The target is a type II toxin-antitoxin system PemK/MazF family toxin from Eubacteriales.

Target sequence: MIGKICKAITPFYDFKSHKMKNKSRPALVLAKADNEDYVVIPISKVSHSENIDSYYDVKIDPLNYPNTKLTQISYARTHKQTVIHTAELIDPFCDLKSEYPDLYQKILKKRAEFSKEIDKQAAGK

Starting minibinder sequence: GNSAYNAEGSKRYREAREKLLKTFMRISKQIEKRGKKTDDPKEKAELKKYLKEAENLQERLDLGDNPEDLNDEAEELLEKLQ

The predicted pose of the binder on its target:
């Protein structure tokens, strides 16, 4: 799983049907957090450009990265690392680490930079 | 480093997210309720605006914004609807 883009099952509220539903979203798997959880970077389209972070969002254009099988321009959100339960990660569909090692390393570098900022704030600097 | 992972923080995040989705349901039900009671084009336009605001809050949640902050905004929207 590590280094691959998987489908992450995420609950949402469907305003049209008035129901709680699930949708699948791309997520890059970075590490196993414990026996039941993985650390992931969400990969999201962004409808409103003001929501894009100019430094930490890593753009993935499917024209440049066709084996990602993304259907539109998406962003690896390196400052939005999250934990997701193993049962919610299904269908790995791109080995990003193997297929696009330069992109994978760029994502890891941005995530590491953000992590260092967290550590500085936690230490009081 | 393992500094980015916190099991306690992960539970708090999931609970806040769950609460926010329930608030979206309440907003949706109020929009529907008021929409059924009105023929006023101005009020219908206002309800469409509130629906777009709620949809934008869910997009920001999907983009990784803090669900606790989004809860505050969603509760304010719900108050406008009541």
């Amino acid at each position: 799983m590590i280094g691959k883009i998987c489908k992450a099952i995420t609950p949402f509220y469907d305003f049209k049907s008035h129901k709680m539903k699930n949708k699948s979203r791309p997520a890059l798997v970075l590490a196993k957090a414990d026996n039941e959880d993985y650390v992931v970077i969400p990969i999201s389209k962004v409808s409103h450009s003001e929501n894009i972070d100019s430094y930490y969002d890593v753009k993935i254009d499917p024209l440049n990265y066709p084996n990602t099988k993304l259907t539109q321009i998406s962003y690896a959100r390196t400052h939005k690392q999250t934990v997701i339960h193993t049962a919610e990660l299904i269908d790995p569909f791109c080995d990003l680490k193997s297929e696009y090692p330069d992109l994978y390393q760029k994502i890891l570098k941005k995530r590491a930079e953000f992590s260092k900022e967290i550590d500085k704030q936690a230490a009081g600097k | 480093g393992n500094s980015a992972y916190n099991a306690e923080g992960s539970k708090r995040y999931r609970e806040a997210r769950e609460k926010l989705l329930k608030t979206f349901m309440r907003i949706s039900k109020q929009i529907e309720k008021r929409g059924k009671k009105t023929d006023d084009p101005k009020e219908k336009a206002e309800l469409k605006k509130y629906l777009k605001e709620a949809e934008n809050l869910q997009e920001r949640l999907d983009l990784g914004d803090n669900p606790e902050d989004l809860n505050d905004e969603a509760e304010e929207l719900l108050e406008k609807l009541q």

All structures and binding outcomes here come from computation rather than measurement.

## Step 1: E8F, L63A

Together, E8F and L63A are predicted to improve binding greatly. Binder position 8 makes no steady contact before or after. A63 gives up the leucine's packing on target V46, N51 and R77 but keeps the backbone hydrogen bond to R77. The binder shifts, and its S10 now hydrogen-bonds to target D37 and packs on I84 and H85, which may explain the gain. This variant becomes the parent sequence.

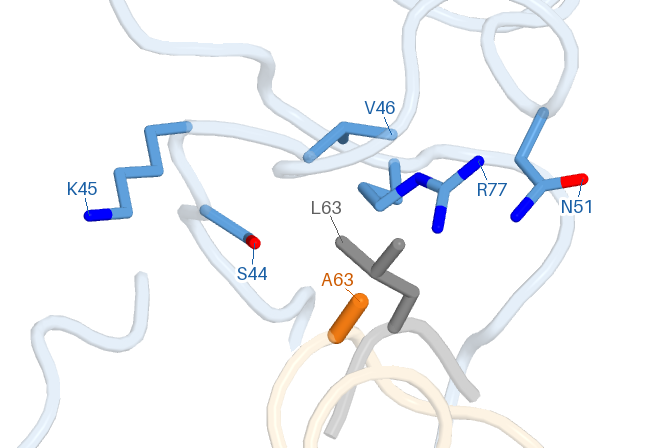
L63A near target V46, N51 and R77, with the old side chain gray, the new one orange and target residues blue. Each close-up shows one of several predicted models, with close polar atoms joined by dashes; some don't hold up in repeat predictions, and the text doesn't count them.

## Step 2: R14H, S28V

With R14H and S28V, the design badly underperforms in silico and cannot be placed reliably on the target. In the parent sequence, R14 only grazes target E88, while S28 hydrogen-bonds to target Y13 and H18. Valine has no hydroxyl to make those bonds, a plausible cause. Both changes are dropped.

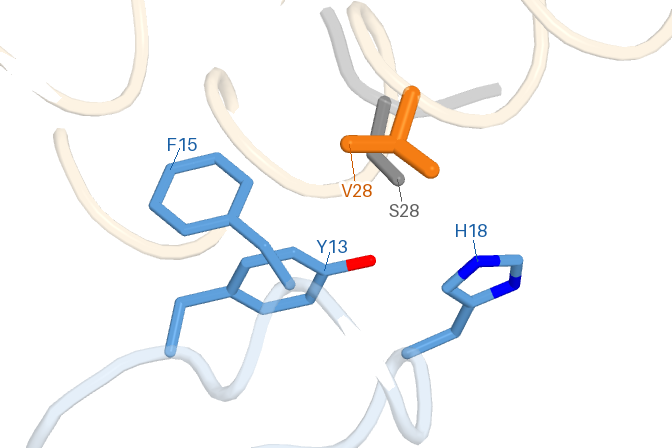
S28V beside target Y13, F15 and H18.

## Step 3: S10Q, E59Q

Predicted affinity decreases sharply with S10Q and E59Q, and the binding mode becomes uncertain. The small S10 sits against target V83, I84 and H85 while bonding to D37, so glutamine may not fit. E59Q removes the charge from a hydrogen-bond partner of target H48. Either could be responsible, and neither is kept.

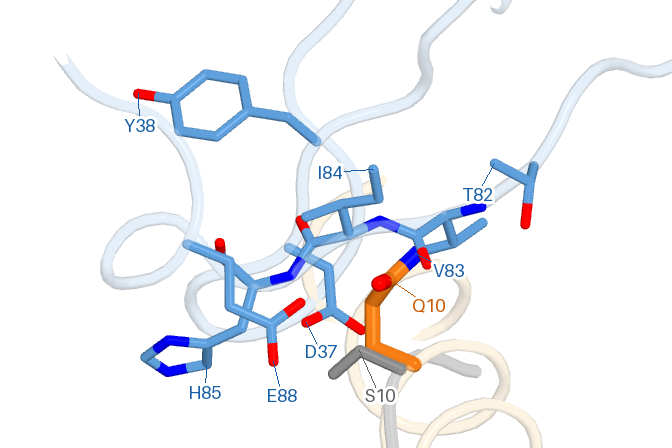
S10Q, overlaid on the earlier pose, near target D37, V83, I84 and H85.

## Step 4: F8I, F24W, L51F

The combination of F8I, F24W and L51F is predicted to be very damaging, leaving no dependable model of the complex. Binder F8 has no stable contact to lose, but F24 packs on target Y13 and F15, and L51 also meets F15. Enlarging both may overcrowd this patch, so the parent sequence stands.

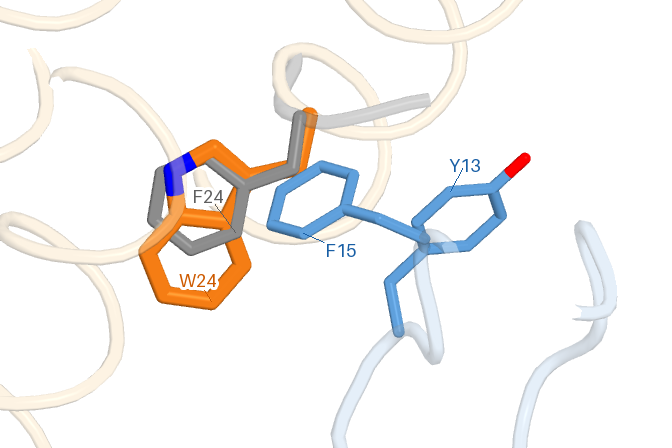
F24W next to target Y13 and F15.

## Step 5: F24E, L51D, E55A

For F24E, L51D and E55A, predicted binding is greatly reduced, with no trustworthy placement. All three original side chains pack on target F15. Two become acids, which are costly to bury against an aromatic ring, and the third is cut short. The changes are discarded.

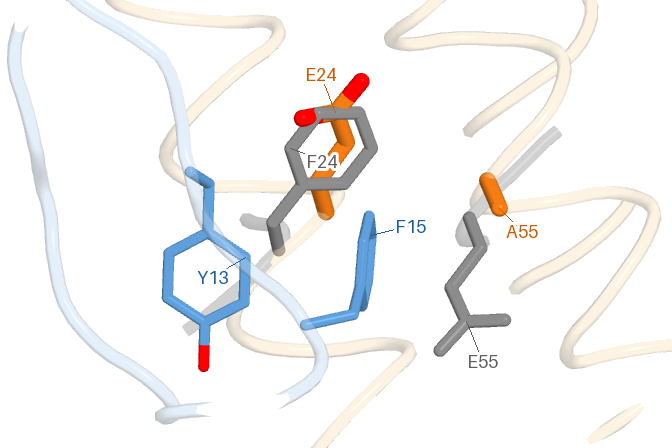
F24E and E55A by target Y13 and F15.

## Step 6: E55K, A63L

E55K and A63L leave predicted binding essentially unchanged, so the parent sequence stays. K55 packs on target F15 as glutamate did, suggesting that the side chain's carbon stem matters more than its charge. L63 regains target V46 and N51. Binder E59 picks up backbone bonds to target S47 and H48, while binder N56 loses its bond to H48. Since leucine returns at no net cost, L63A alone may not explain step 1.

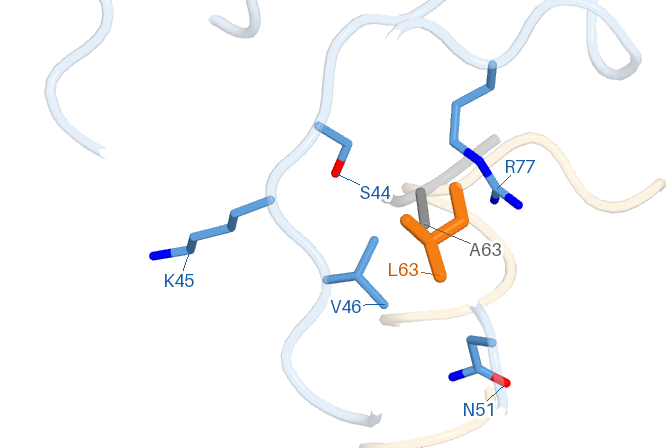
A63L near target V46, N51 and R77.

## Step 7: Y13G, E32Q, E55W

Y13G, E32Q and E55W are predicted to impair binding severely, and no clear docking emerges. Binder Y13 and E32 only brush target T82 and H18, respectively. Glycine may weaken the first helix, however, and tryptophan may be too bulky where E55 meets target F15. None is carried forward.

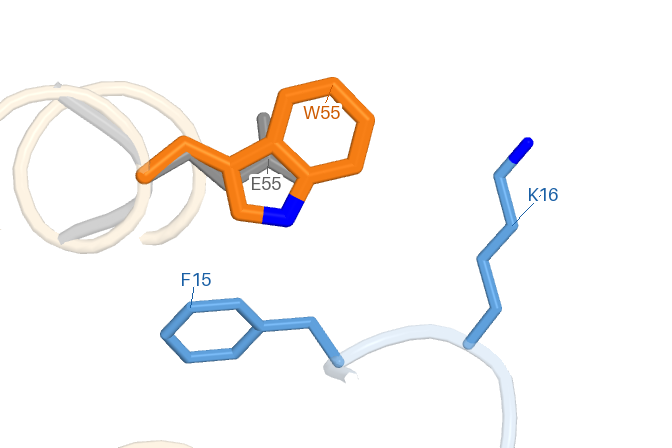
E55W, superimposed on the earlier pose, beside target F15 and K16.

## Step 8: L51Y, Q58K, E59D

A variant carrying L51Y, Q58K and E59D underperforms by a wide margin in silico, its position on the target unresolved. Binder Q58 packs on target F12 and Y13 and hydrogen-bonds to the Y13 backbone, a role lysine may fill poorly. Aspartate shortens the reach toward target H48, and tyrosine adds bulk by target F15. The variant is set aside.

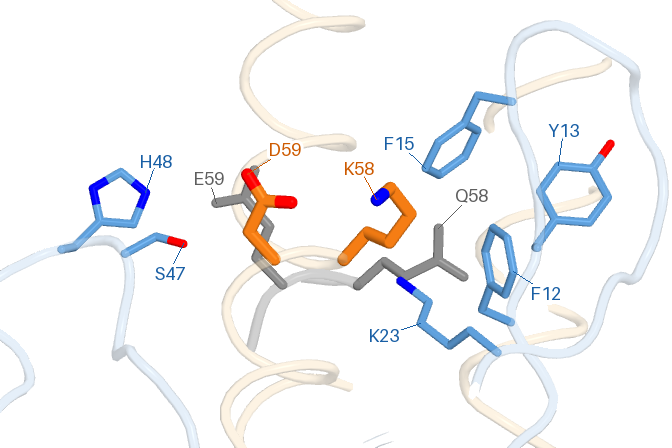
Q58K and E59D near target F12, Y13, S47 and H48.

## Step 9: N2W, E59F

Predicted affinity falls steeply with N2W and E59F, which are not retained. Binder position 2 has no lasting contact either way. F59 cannot hydrogen-bond to target H48 and only skims S47. Farther away, binder S10 loses its packing on target I84 and H85, and binder R17 loses target P11, suggesting a wider loosening.

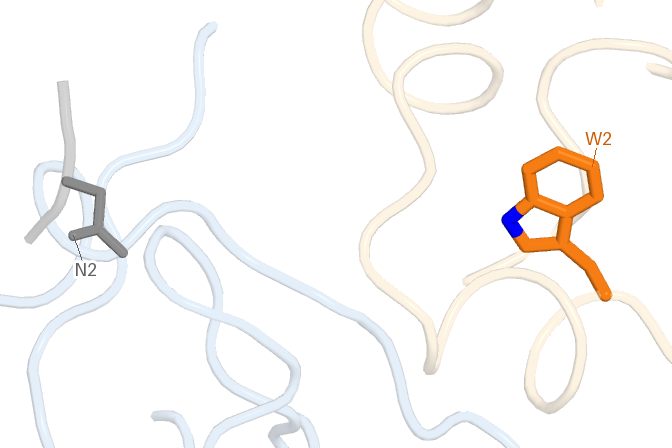
N2W, with the old binder laid onto the new pose and no target residue close enough to draw.

## Step 10: F24M, G64F

F24M with G64F is predicted to impair binding. F64 packs on target R25, P42, T82 and I84, where glycine made little contact, and binder R17 gains a salt bridge to target E88. But M24 holds only target F15, and both it and binder Q58 lose target Y13. That loss may outweigh the additions, or the loop may need glycine's flexibility. The parent sequence remains.

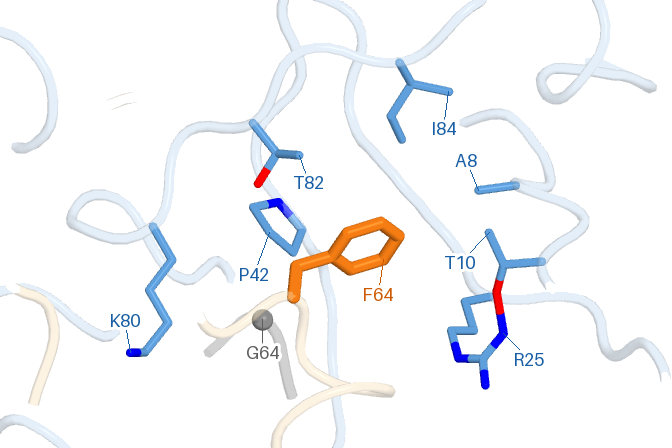
G64F among target R25, P42, T82 and I84.

## Step 11: E32D, E59N

With E32D and E59N, predicted binding is much reduced. D32 gains a hydrogen bond to target H18, while the shorter, neutral N59 loses the one to target H48. The H48 bond seems the more valuable, although the changes are not tested separately. Both are dropped.

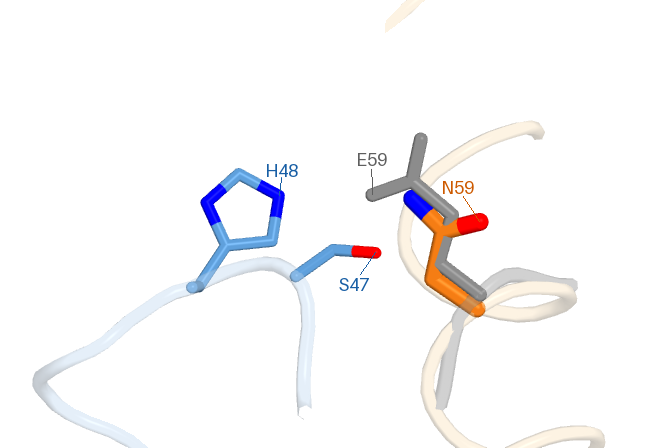
E59N beside target S47 and H48.

## Step 12: G9D, R17Q, S28Q

The set G9D, R17Q and S28Q outperforms the parent sequence in silico and replaces it. Binder position 9 still only grazes target D37 and V83, and Q17 packs on target P11 as arginine did. Q28 keeps the hydrogen bond to target Y13, packs on H18 instead of bonding to it, and reaches the F15 backbone. A longer polar side chain seems to suit this spot. Binder R14 also gains target P11 and the I9 backbone, and binder L21 gains target Y13, so credit cannot go to one change.

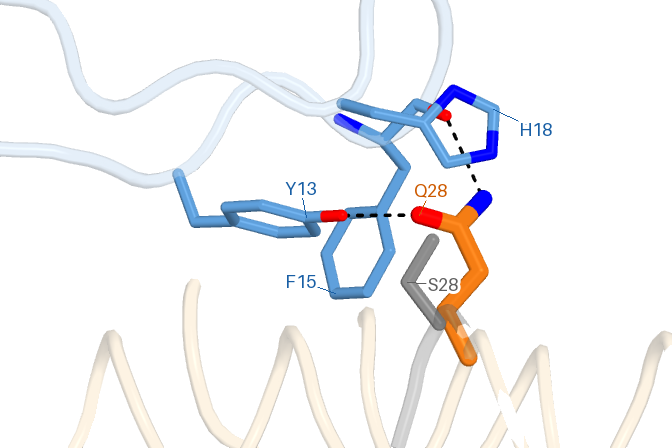
S28Q against target Y13, F15 and H18.

## Step 13: K22R, F24Y

K22R and F24Y are predicted to be highly damaging, with no credible arrangement of the complex. Binder K22 packs on target M20, and F24 on target Y13 and F15. Both changes look conservative, but the added hydroxyl may be unwelcome in a snug nonpolar site. Neither is adopted.

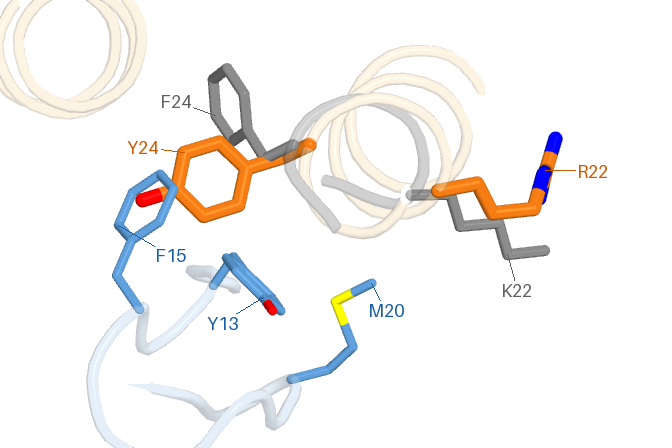
F24Y and K22R, placed on the earlier pose, near target Y13, F15 and M20.

## Step 14: F8H, R60K

Predicted affinity increases with F8H and R60K, giving a new parent sequence. Before and after, binder position 8 only brushes target V83, and position 60 only brushes target N51. Binder D65 gains a salt bridge to target R77, which may help, but the changed residues' own contacts do not explain the result.

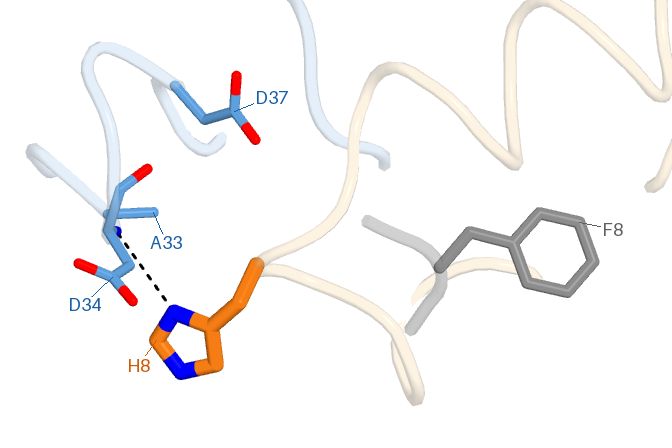
F8H, with the old binder laid onto the new pose, near target A33, D34 and D37.

## Step 15: D9Q, E59G

D9Q plus E59G strongly underperforms in silico and is not kept. Q9 loses its faint contacts, while G59 gives up the bond to target H48 and may destabilize the second helix. Binder S10 also loses its backbone bond to target D37 and its packing on I84 and H85, much as in step 9.

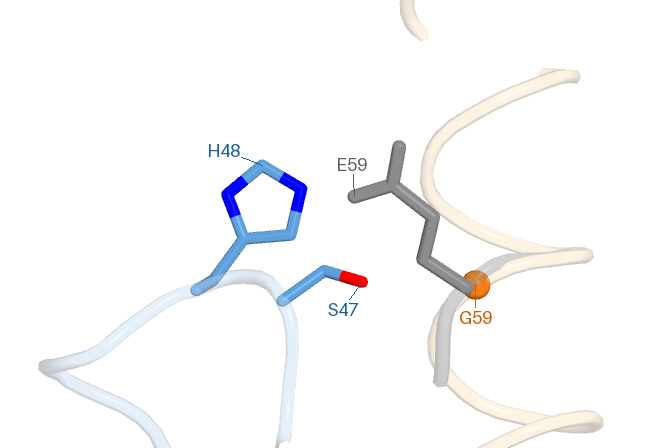
E59G by target S47 and H48.

## Step 16: H8V, Q28A, A63V

Predicted binding drops heavily with H8V, Q28A and A63V, so the parent sequence stays. V8 remains peripheral, and V63 adds packing on target V46 and R77. A28 still touches target Y13 and F15 but loses both hydrogen bonds and its contact with H18, the likeliest cost. Binder Y5, S10 and Y13 also lose packing on target I118, H85 and T82, respectively.

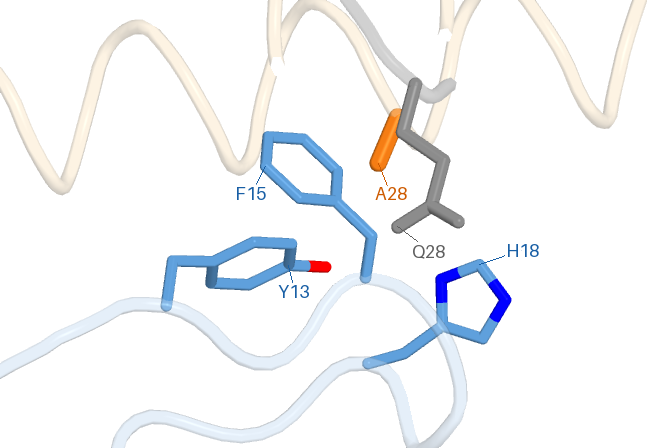
Q28A beside target Y13, F15 and H18.

## Step 17: Y5W, R14F, L21K

Y5W, R14F and L21K are predicted to impair binding drastically, and the binder finds no convincing position. Binder Y5 rests on target I118, and R14 forms a salt bridge to target E88 that phenylalanine cannot make. Lysine puts a charge where L21 nestles among target P11, F12, Y13 and M20, probably a poor match. All three are discarded.

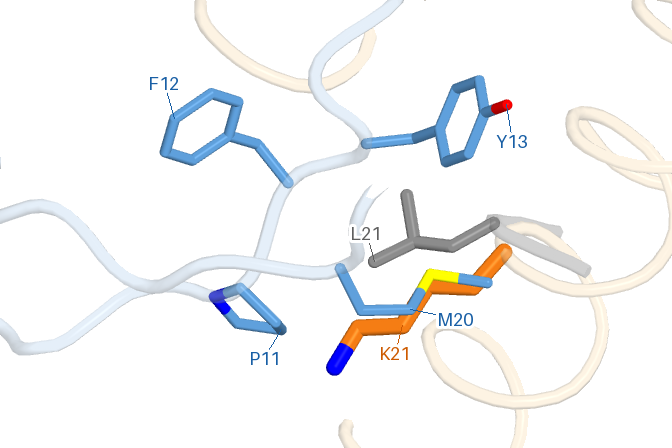
L21K, overlaid on the earlier pose, among target P11, F12, Y13 and M20.

## Step 18: R14E, L51I

Predicted affinity decreases with R14E and L51I. I51 still packs on target F15. E14, however, loses target I9 and P11 and replaces the salt bridge to E88 with a like-charge pairing, the probable cause. Binder Q28 gains a bond to target H18, but binder Y13 loses target T82 and D65 loses target R77. The parent sequence is retained.

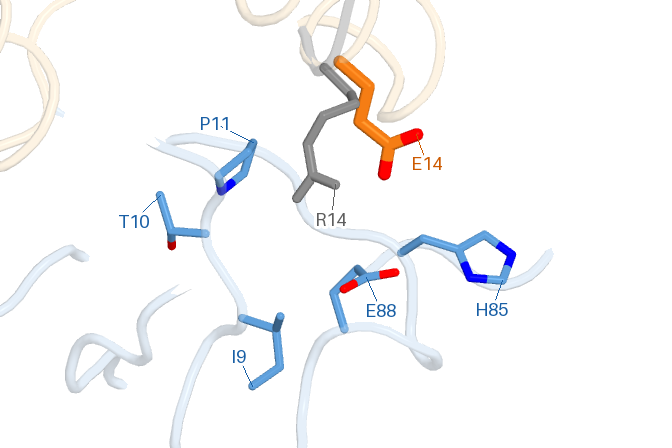
R14E near target I9, P11 and E88.

## What the predictions favor

The best design comes from step 14 and carries E8H, G9D, R17Q, S28Q, R60K and L63A. It far outperforms the starting design in silico, with a confidently modelled interface.

Final sequence: GNSAYNAHDSKRYREAQEKLLKTFMRIQKQIEKRGKKTDDPKEKAELKKYLKEAENLQEKLDAGDNPEDLNDEAEELLEKLQ

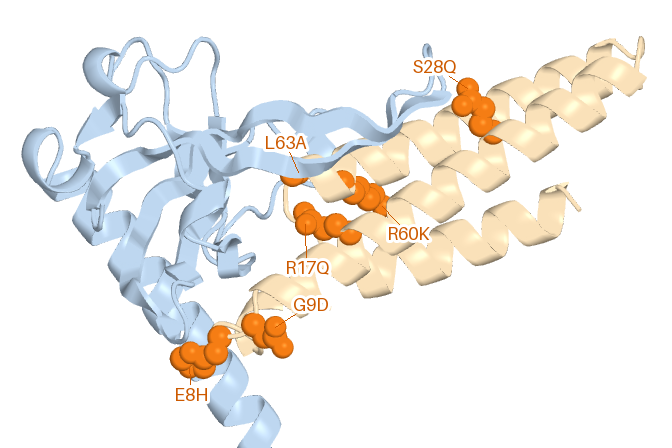
The final complex, with the target pale blue, the binder pale orange and side chains that differ from the start as orange spheres.

Because changes always come in groups, these preferences are inferences. The predictions favor covering the target's P11, F12, Y13, F15 and M20 with well-fitted nonpolar side chains, namely binder L21, F24, M25, L51 and A54. Every variant altering 21, 24 or 51 underperforms, whether it adds bulk, adds charge or only changes shape. At the edge of this patch, binder Q28 and Q58 combine packing with hydrogen bonds, and position 55 accepts a long side chain of either charge.

Polar anchors surround that core. The models favor a small S10 by target D37, a positive R14 by target E88, E59 by target H48, and acidic D62 and D65 facing target K23, R77 and K80. Position 63 bonds to target R77 through its backbone and accepts alanine or leucine.

The predictions argue against replacing E59, putting a nonpolar residue at 28, placing an acid beside target E88, or burying charge against the target's aromatic patch.